A phenylalanine in a loop just beyond a helix marked one edge of the site on the target, a bacterial endonuclease. The rest of the site ran across that helix and the neighbouring strands, mixing nonpolar side chains with a few charged ones.

The target sequence was: MIHVYAIKSLNRNYIYVGMTDELERRLDQHQNGYEKTTRPYRPFKLIYTELHQGRKSARAQEKYLKSAAGFNYDCRIQ

The starting binder, a nanobody, was: QVQLVESGGGLVQVGGSLRLSCVVSGSVDDIFIMGWYRQAPGKRREMVADILMNGRLTYAGSVKGRFTISRDNAKKTSYLQMNNVKPEDTGVYYCRLNALRTYWGQGTQVTVSS

Predicted structure:
Amino acid sequence: MIHVYAIKSLNRNYIYVGMTDELERRLDQHQNGYEKTTRPYRPFKLIYTELHQGRKSARAQEKYLKSAAGFNYDCRIQ
Amino acid sequence: QVQLVESGGGLVQVGGSLRLSCVVSGSVDDIFIMGWYRQAPGKRREMVADILMNGRLTYAGSVKGRFTISRDNAKKTSYLQMNNVKPEDTGVYYCRLNALRTYWGQGTQVTVSS
């Protein structure tokens, strides 16, 4: 079982999309600053989860949300 | 406690138009995806259109250019404008909301007649 999830920064206009088989541990990593990419945007609120039976399905949804067809923007100009 | 209620379904002639509505009741903080799915008899439920939190719209290829999804945040309502309908558009249309949980409406029937 794989979770596709999205977290939103409480203080910045930033959303991160990921996938994990251990959602609570992964969320703790983001909140505690162990994930370098998201560290500057702490703290976070979980805003979306979707459970997938397999990695292929979860990866497809994650890519969709990150790509130009879905969410793949932080609110910062690249 | 979150409920999605579809309305606006019914009979429509080929080439005609129909507007579906989905009202969200209850408290949902951040709606990440709001969308419409459909299921024809004997077929799997398929995505029709999505509105993502950042405002991006996504359509199934079979409806692109004919259907338009929109939302009214003040009314907590999603709309599906169906134009130039075809017989293959016949089915039950479901509103879907993705947030911390996934919510589905009970569906509204759309029947396209010649």

Residues were numbered sequentially along each chain, not by an antibody scheme. All structures and binding outcomes described here were computed, and none was measured. Each variant was built on the best design so far, the incumbent, and compared with it.

## Variant 1

With p.Met53Phe and p.Leu100Thr, the bottom line was poorer predicted binding. In CDR2, Phe53 met target Ile15 and Phe71, whereas methionine had touched Ile47. In CDR3, Thr100 retained leucine's packing but lost the backbone hydrogen bond to target Ile47, perhaps loosening the pairing with that strand. The starting design stayed.

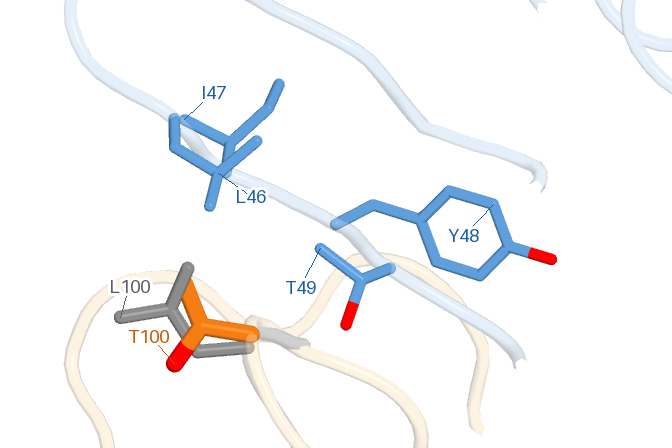
The p.Leu100Thr mutation beside target Leu46, Ile47 and Thr49, with the old side chain gray, the new one orange and target residues blue. Here and below, any dashes link polar atoms that lie close in one sampled model; the description keeps to bonds found in a majority of the models.

## Variant 2

Once p.Phe32Trp and p.Arg96Val were made, the modelled interaction was severely undermined, and no reliable pose emerged. Phe32 in CDR1 had nestled among target Ala6, Ile47, Tyr48, Leu65 and Phe71, where tryptophan may have been too bulky. In CDR3, valine could not reproduce the salt bridge from Arg96 to target Glu50.

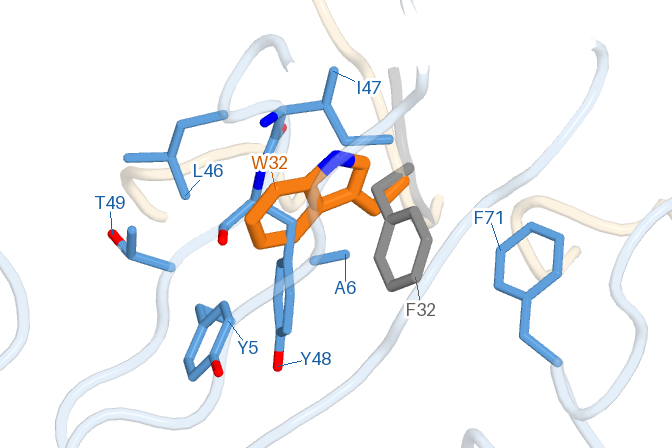
The p.Phe32Trp mutation, laid onto the incumbent's pose, near target Ala6, Ile47, Tyr48 and Phe71.

## Variant 3

The predicted interaction with the p.Phe32Arg and p.Thr58Val variant suffered greatly, leaving its placement uncertain. Arginine would have brought charge into the same nonpolar patch, while valine in CDR2 lacked the hydroxyl with which Thr58 had probably bonded to target Tyr64.

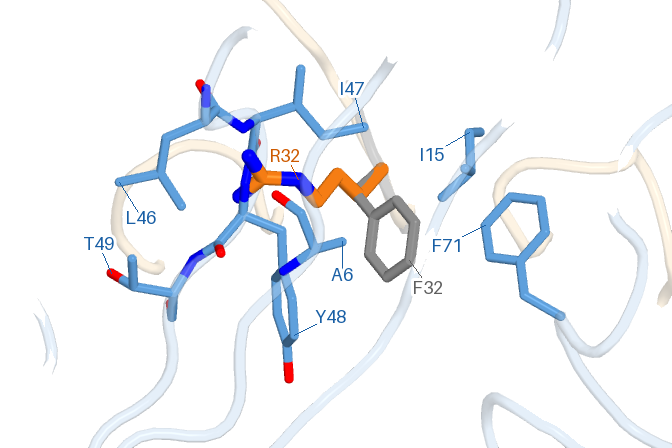
The p.Phe32Arg mutation, laid onto the incumbent's pose, near target Ala6, Ile15, Ile47 and Phe71.

## Variant 4

For p.Met53Asp, p.Arg56Leu and p.Leu100Phe, computed affinity fell far below the incumbent's, with no trustworthy pose. Aspartate plausibly suited target Ile47 less than methionine had. Leucine removed the CDR2 side chain that had hydrogen-bonded to the backbone of target Ala68, and Phe100 may have crowded the strand.

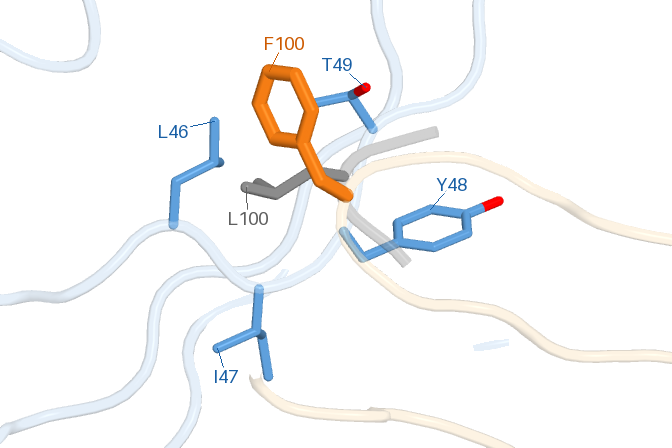
The p.Leu100Phe mutation beside target Leu46, Ile47, Tyr48 and Thr49.

## Variant 5

The combination of p.Met53Trp, p.Asn98Ala and p.Leu100Val improved predicted binding and became the incumbent. Trp53 left target Ile47 for Ile15 and Leu65, where its broad ring may have covered more nonpolar surface. In CDR3, Ala98 still lay against target Tyr48, and Val100 kept leucine's packing and its backbone bonds to target Ile47 and Thr49. No mutation could be credited alone.

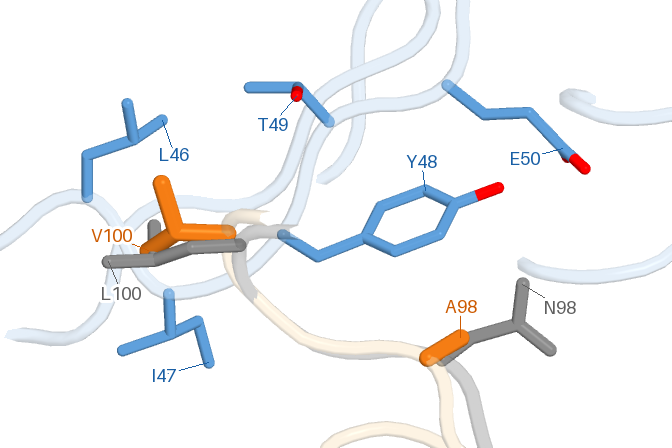
The p.Leu100Val and p.Asn98Ala mutations along target Leu46 to Glu50.

## Variant 6

After p.Asp29Ser and p.Thr58Arg, the modelled interaction was weakened. Ser29 in CDR1 gave up aspartate's salt bridge to target Lys45, and Arg58 touched target Tyr64 without threonine's hydrogen bond. Binder Asp30 also parted from target Lys8. Fresh packing by binder Ile33 and Leu52 apparently did not compensate.

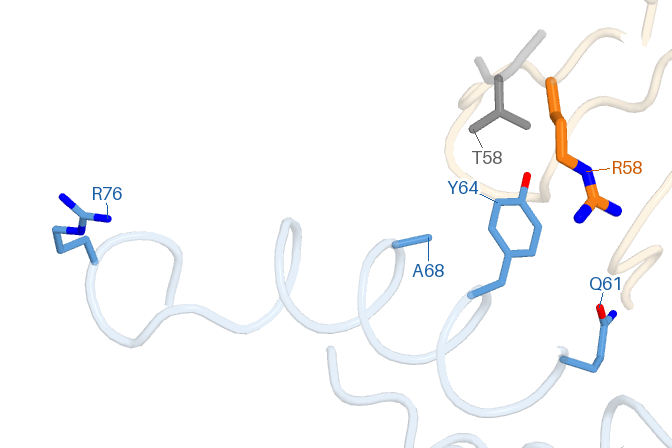
The p.Thr58Arg mutation near target Gln61, Tyr64 and Ala68.

## Variant 7

With p.Asn54Val, p.Leu57Val and p.Ala98Phe, the predicted interaction suffered badly. Asn54 in CDR2 had only grazed the target, while valine rested on target Asn72; position 57 made no lasting contact either way. Phe98 stayed on target Tyr48, but its bulk may have contributed to a shifted pose, in which binder Val100 lost its bond to target Thr49 and binder Asp30 its bridge to target Lys8.

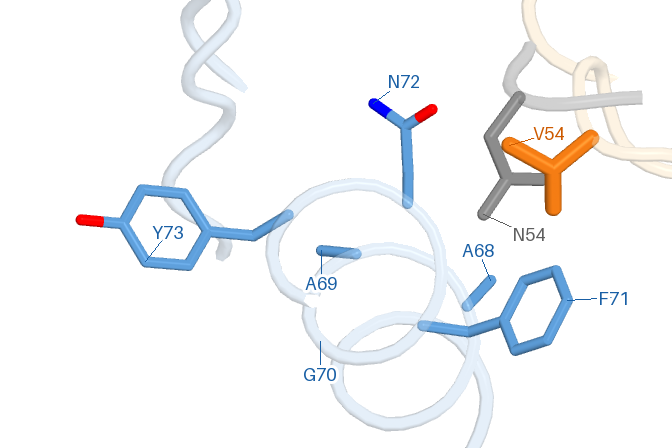
The p.Asn54Val mutation near target Ala68, Phe71, Asn72 and Tyr73.

## Variant 8

Computed affinity for p.Phe32Leu, p.Arg56Ala and p.Ala98Arg declined steeply, and the binder could not be placed with confidence. Leucine removed the ring from the nonpolar patch, and alanine shortened a side chain that had reached target Ala68 and Tyr73. Arg98 put a long, charged group where a methyl had met target Tyr48.

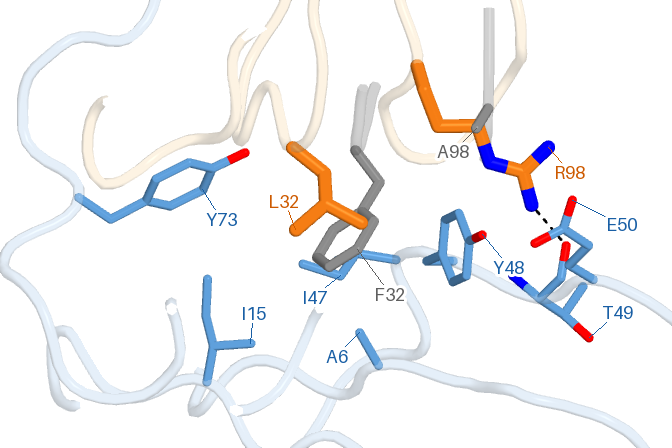
The p.Phe32Leu and p.Ala98Arg mutations near target Ala6, Ile47, Tyr48 and Glu50.

## Variant 9

The result of p.Asn54Ile and p.Arg56Val was poorer predicted binding. Ile54 gained packing on target Ala69 and Phe71, which asparagine had lacked, and Val56 kept target Ala68 while exchanging Tyr73 for Ala69. These contacts did not readily explain the decline.

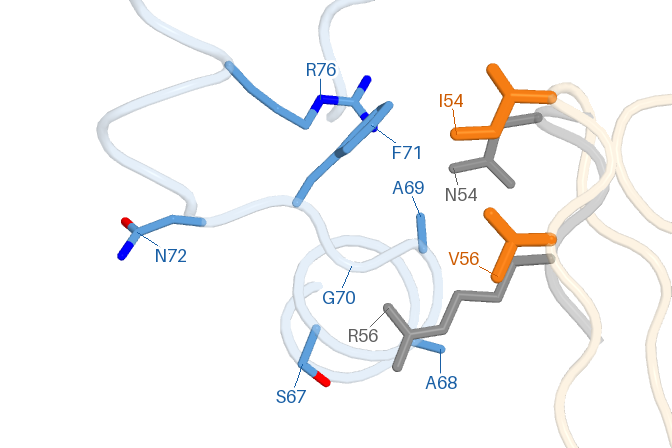
The p.Arg56Val and p.Asn54Ile mutations near target Ala68, Ala69 and Phe71.

## Variant 10

Once p.Phe32Leu, p.Trp53Tyr and p.Val100Gln were introduced, the modelled interaction was deeply undermined, with no dependable pose. Both aromatic residues that had touched target Leu65 became smaller, and a polar amide replaced the valine beside target Leu46 and Ile47.

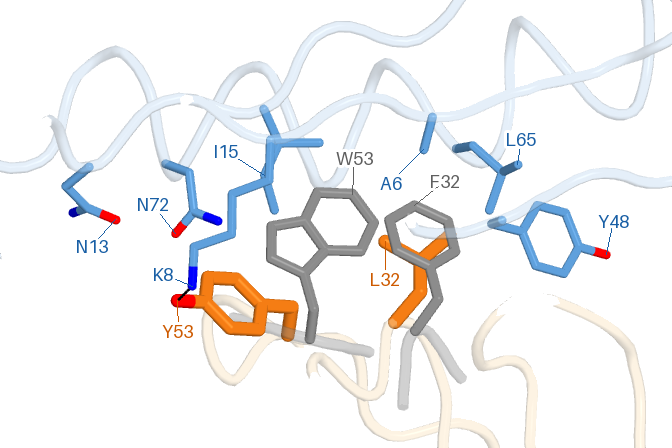
The p.Phe32Leu and p.Trp53Tyr mutations near target Ala6, Ile15, Tyr48 and Leu65.

## Variant 11

The predicted interaction with the variant carrying only p.Phe32Leu and p.Trp53Tyr suffered heavily, so a large decline did not require Gln100. In a displaced pose, Leu32 lost target Ile47, and Tyr53 kept target Ile15 but traded Leu65 for Ala68. The smaller pair probably filled the nonpolar surface less well.

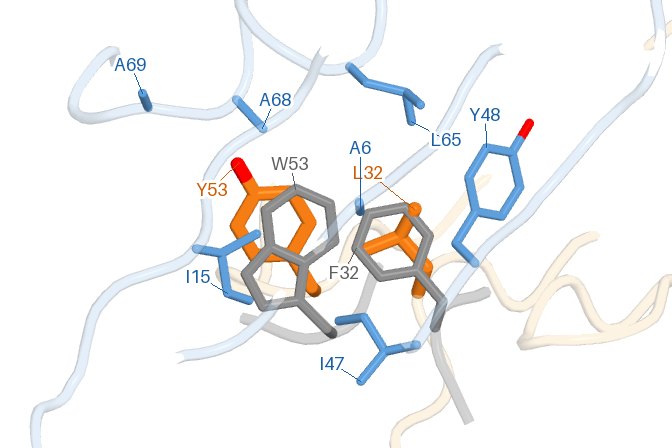
The p.Phe32Leu and p.Trp53Tyr mutations near target Ile15, Ile47, Leu65 and Ala68.

## Variant 12

For p.Asp29His, p.Arg56Leu and p.Val100Thr, expected affinity dropped far below the incumbent's. His29 lost the salt bridge to target Lys45, binder Asp30 lost its own to target Lys8, and Leu56 kept target Ala68 but not Tyr73. Thr100 preserved valine's contacts, which suggested that the cost lay mainly elsewhere.

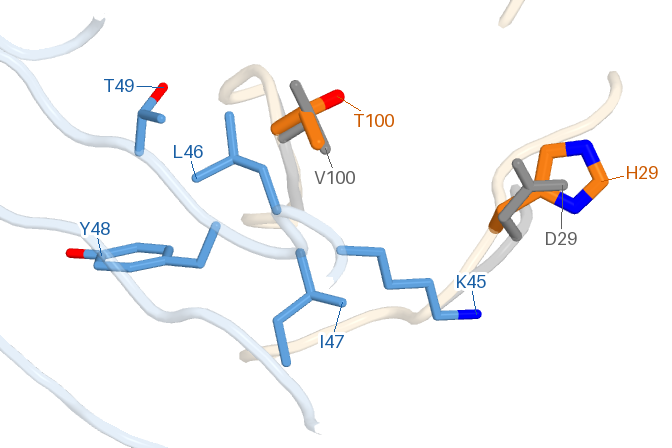
The p.Val100Thr and p.Asp29His mutations near target Lys45, Leu46, Ile47 and Thr49.

## Variant 13

The pairing of p.Phe32Met and p.Val100Gln gave much poorer predicted binding. The pose moved, and flexible Met32 missed target Leu65, which the ring had reached. Gln100 maintained the backbone bonds but replaced packing on target Leu46 with a hydrogen bond to its backbone, apparently too little to offset the lost nonpolar contact.

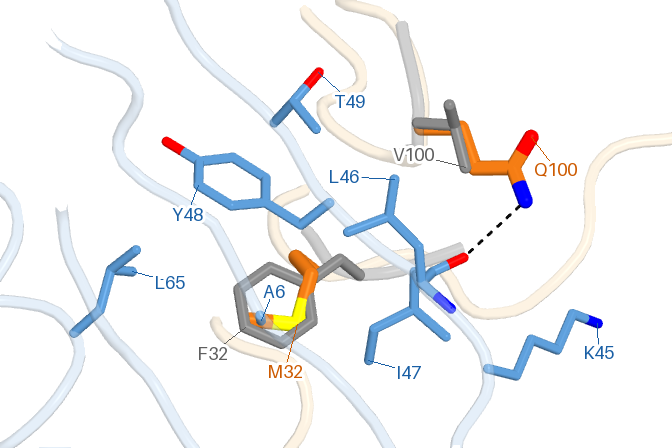
The p.Phe32Met and p.Val100Gln mutations near target Ala6, Leu46, Ile47 and Leu65.

## Variant 14

With p.Asp30Phe and p.Arg56Tyr in place, the modelled interaction was strengthened, and this variant became the incumbent. The pose shifted as Phe30 in CDR1 surrendered salt bridges to target Lys8 and Lys45 and lay against Lys8, Ile15 and Ile47. Tyr56 kept target Ala68 and exchanged Tyr73 for Tyr64 and Phe71. Together, the rings seemed to gain more in packing than was lost in charge pairing.

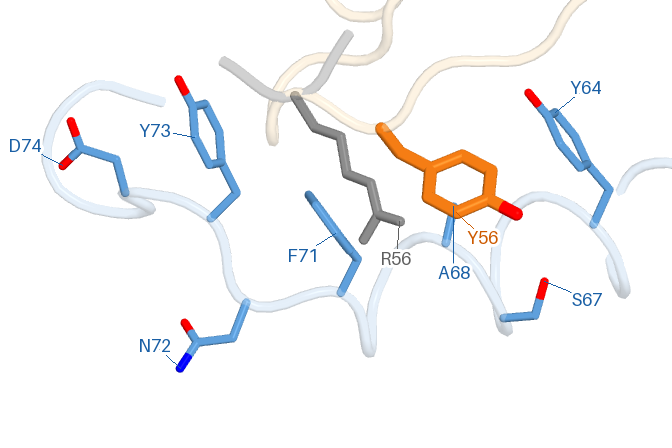
The p.Arg56Tyr mutation near target Tyr64, Ala68, Phe71 and Tyr73.

## Variant 15

The predicted interaction with the p.Phe30Asn and p.Phe32Leu variant suffered severely. Asn30 retained only target Ile47, Leu32 no longer reached target Ala6, and binder Val100 left target Leu46 as the pose changed. Removing both CDR1 rings probably left the strands poorly covered.

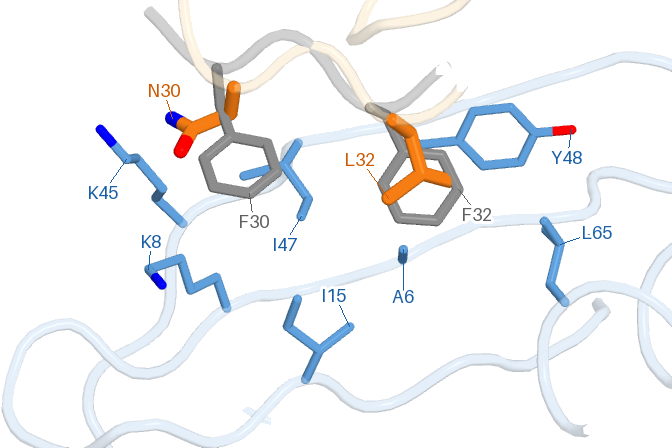
The p.Phe32Leu and p.Phe30Asn mutations near target Ala6, Lys8, Ile15 and Ile47.

## Variant 16

Computed affinity for p.Trp53Tyr and p.Val100Leu declined from the incumbent's. Tyr53 held target Ile15 but not Ala69, which tryptophan had reached in this background. Leu100 lost the backbone bond to target Ile47, although leucine had made it in the starting design, so any penalty probably depended on context.

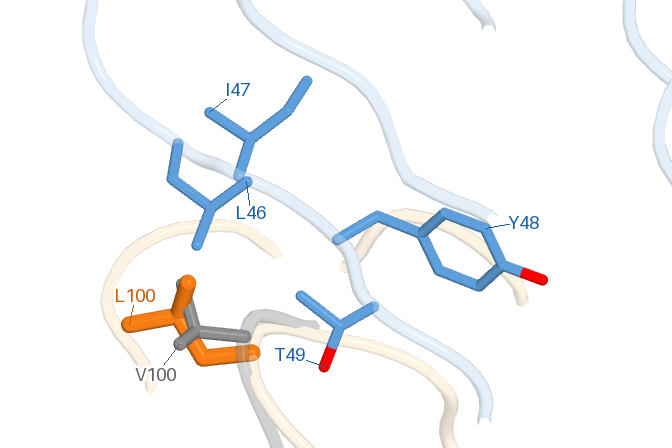
The p.Val100Leu mutation beside target Leu46, Ile47 and Thr49.

## Variant 17

For p.Phe32Val and p.Tyr56Arg, the outcome was poorer predicted binding. Val32 kept target Ile47 and Tyr48 but lost Ala6 and Leu65, while Arg56 exchanged tyrosine's packing for a hydrogen bond to target Ser67. The pose shifted, and binder Asn54 lost its bond to target Ala68. New contacts from binder Ile33, Asp50 and Leu52 may have cushioned the loss.

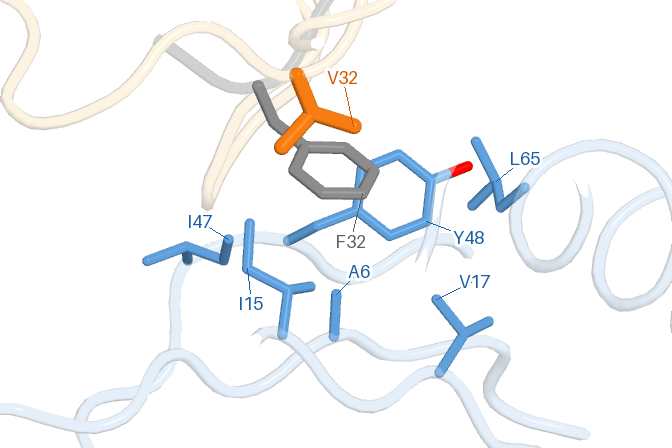
The p.Phe32Val mutation near target Ala6, Ile47, Tyr48 and Leu65.

## The final design and the site's preferences

Variant 14 was the best overall, with a confidently modelled interface and far better predicted binding than the start. It carried p.Asp30Phe, p.Met53Trp, p.Arg56Tyr, p.Asn98Ala and p.Leu100Val.

Its sequence was: QVQLVESGGGLVQVGGSLRLSCVVSGSVDFIFIMGWYRQAPGKRREMVADILWNGYLTYAGSVKGRFTISRDNAKKTSYLQMNNVKPEDTGVYYCRLAAVRTYWGQGTQVTVSS

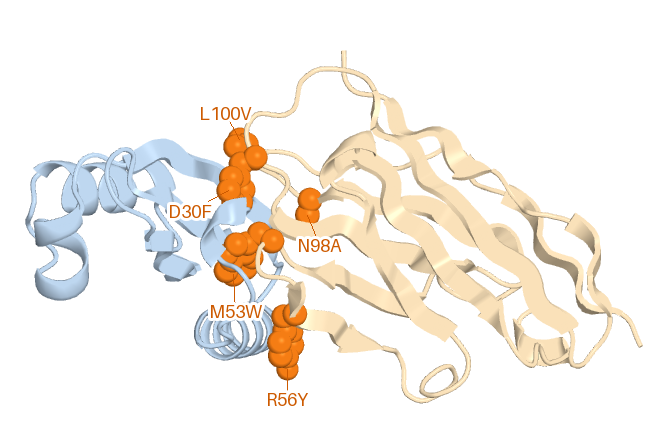
The final complex, with the target pale blue, the binder pale orange and side chains that differ from the start as orange spheres.

The predictions favored aromatic cover of the target's nonpolar surface: binder Phe32 on Ala6, Ile47, Tyr48 and Leu65, binder Phe30 and Trp53 around Ile15, and binder Tyr56 against Tyr64, Ala68 and Phe71. In CDR3 they favored a small residue at 98 and valine at 100, with the backbone of Ala99 and Val100 bonded to target Thr49 and Ile47. The preferred design also kept polar links from binder Asp29, Thr58 and Arg96 to target Lys45, Tyr64 and Glu50, respectively, and from binder Asn54 to the target backbone.

The models disfavored every variant that replaced Phe32, as well as those with a smaller ring at 53, bulk at 98, aliphatic residues at 54 or 56, or substitutions at 29, 58 or 96. Because mutations always came in groups, these preferences remained inferences about individual positions.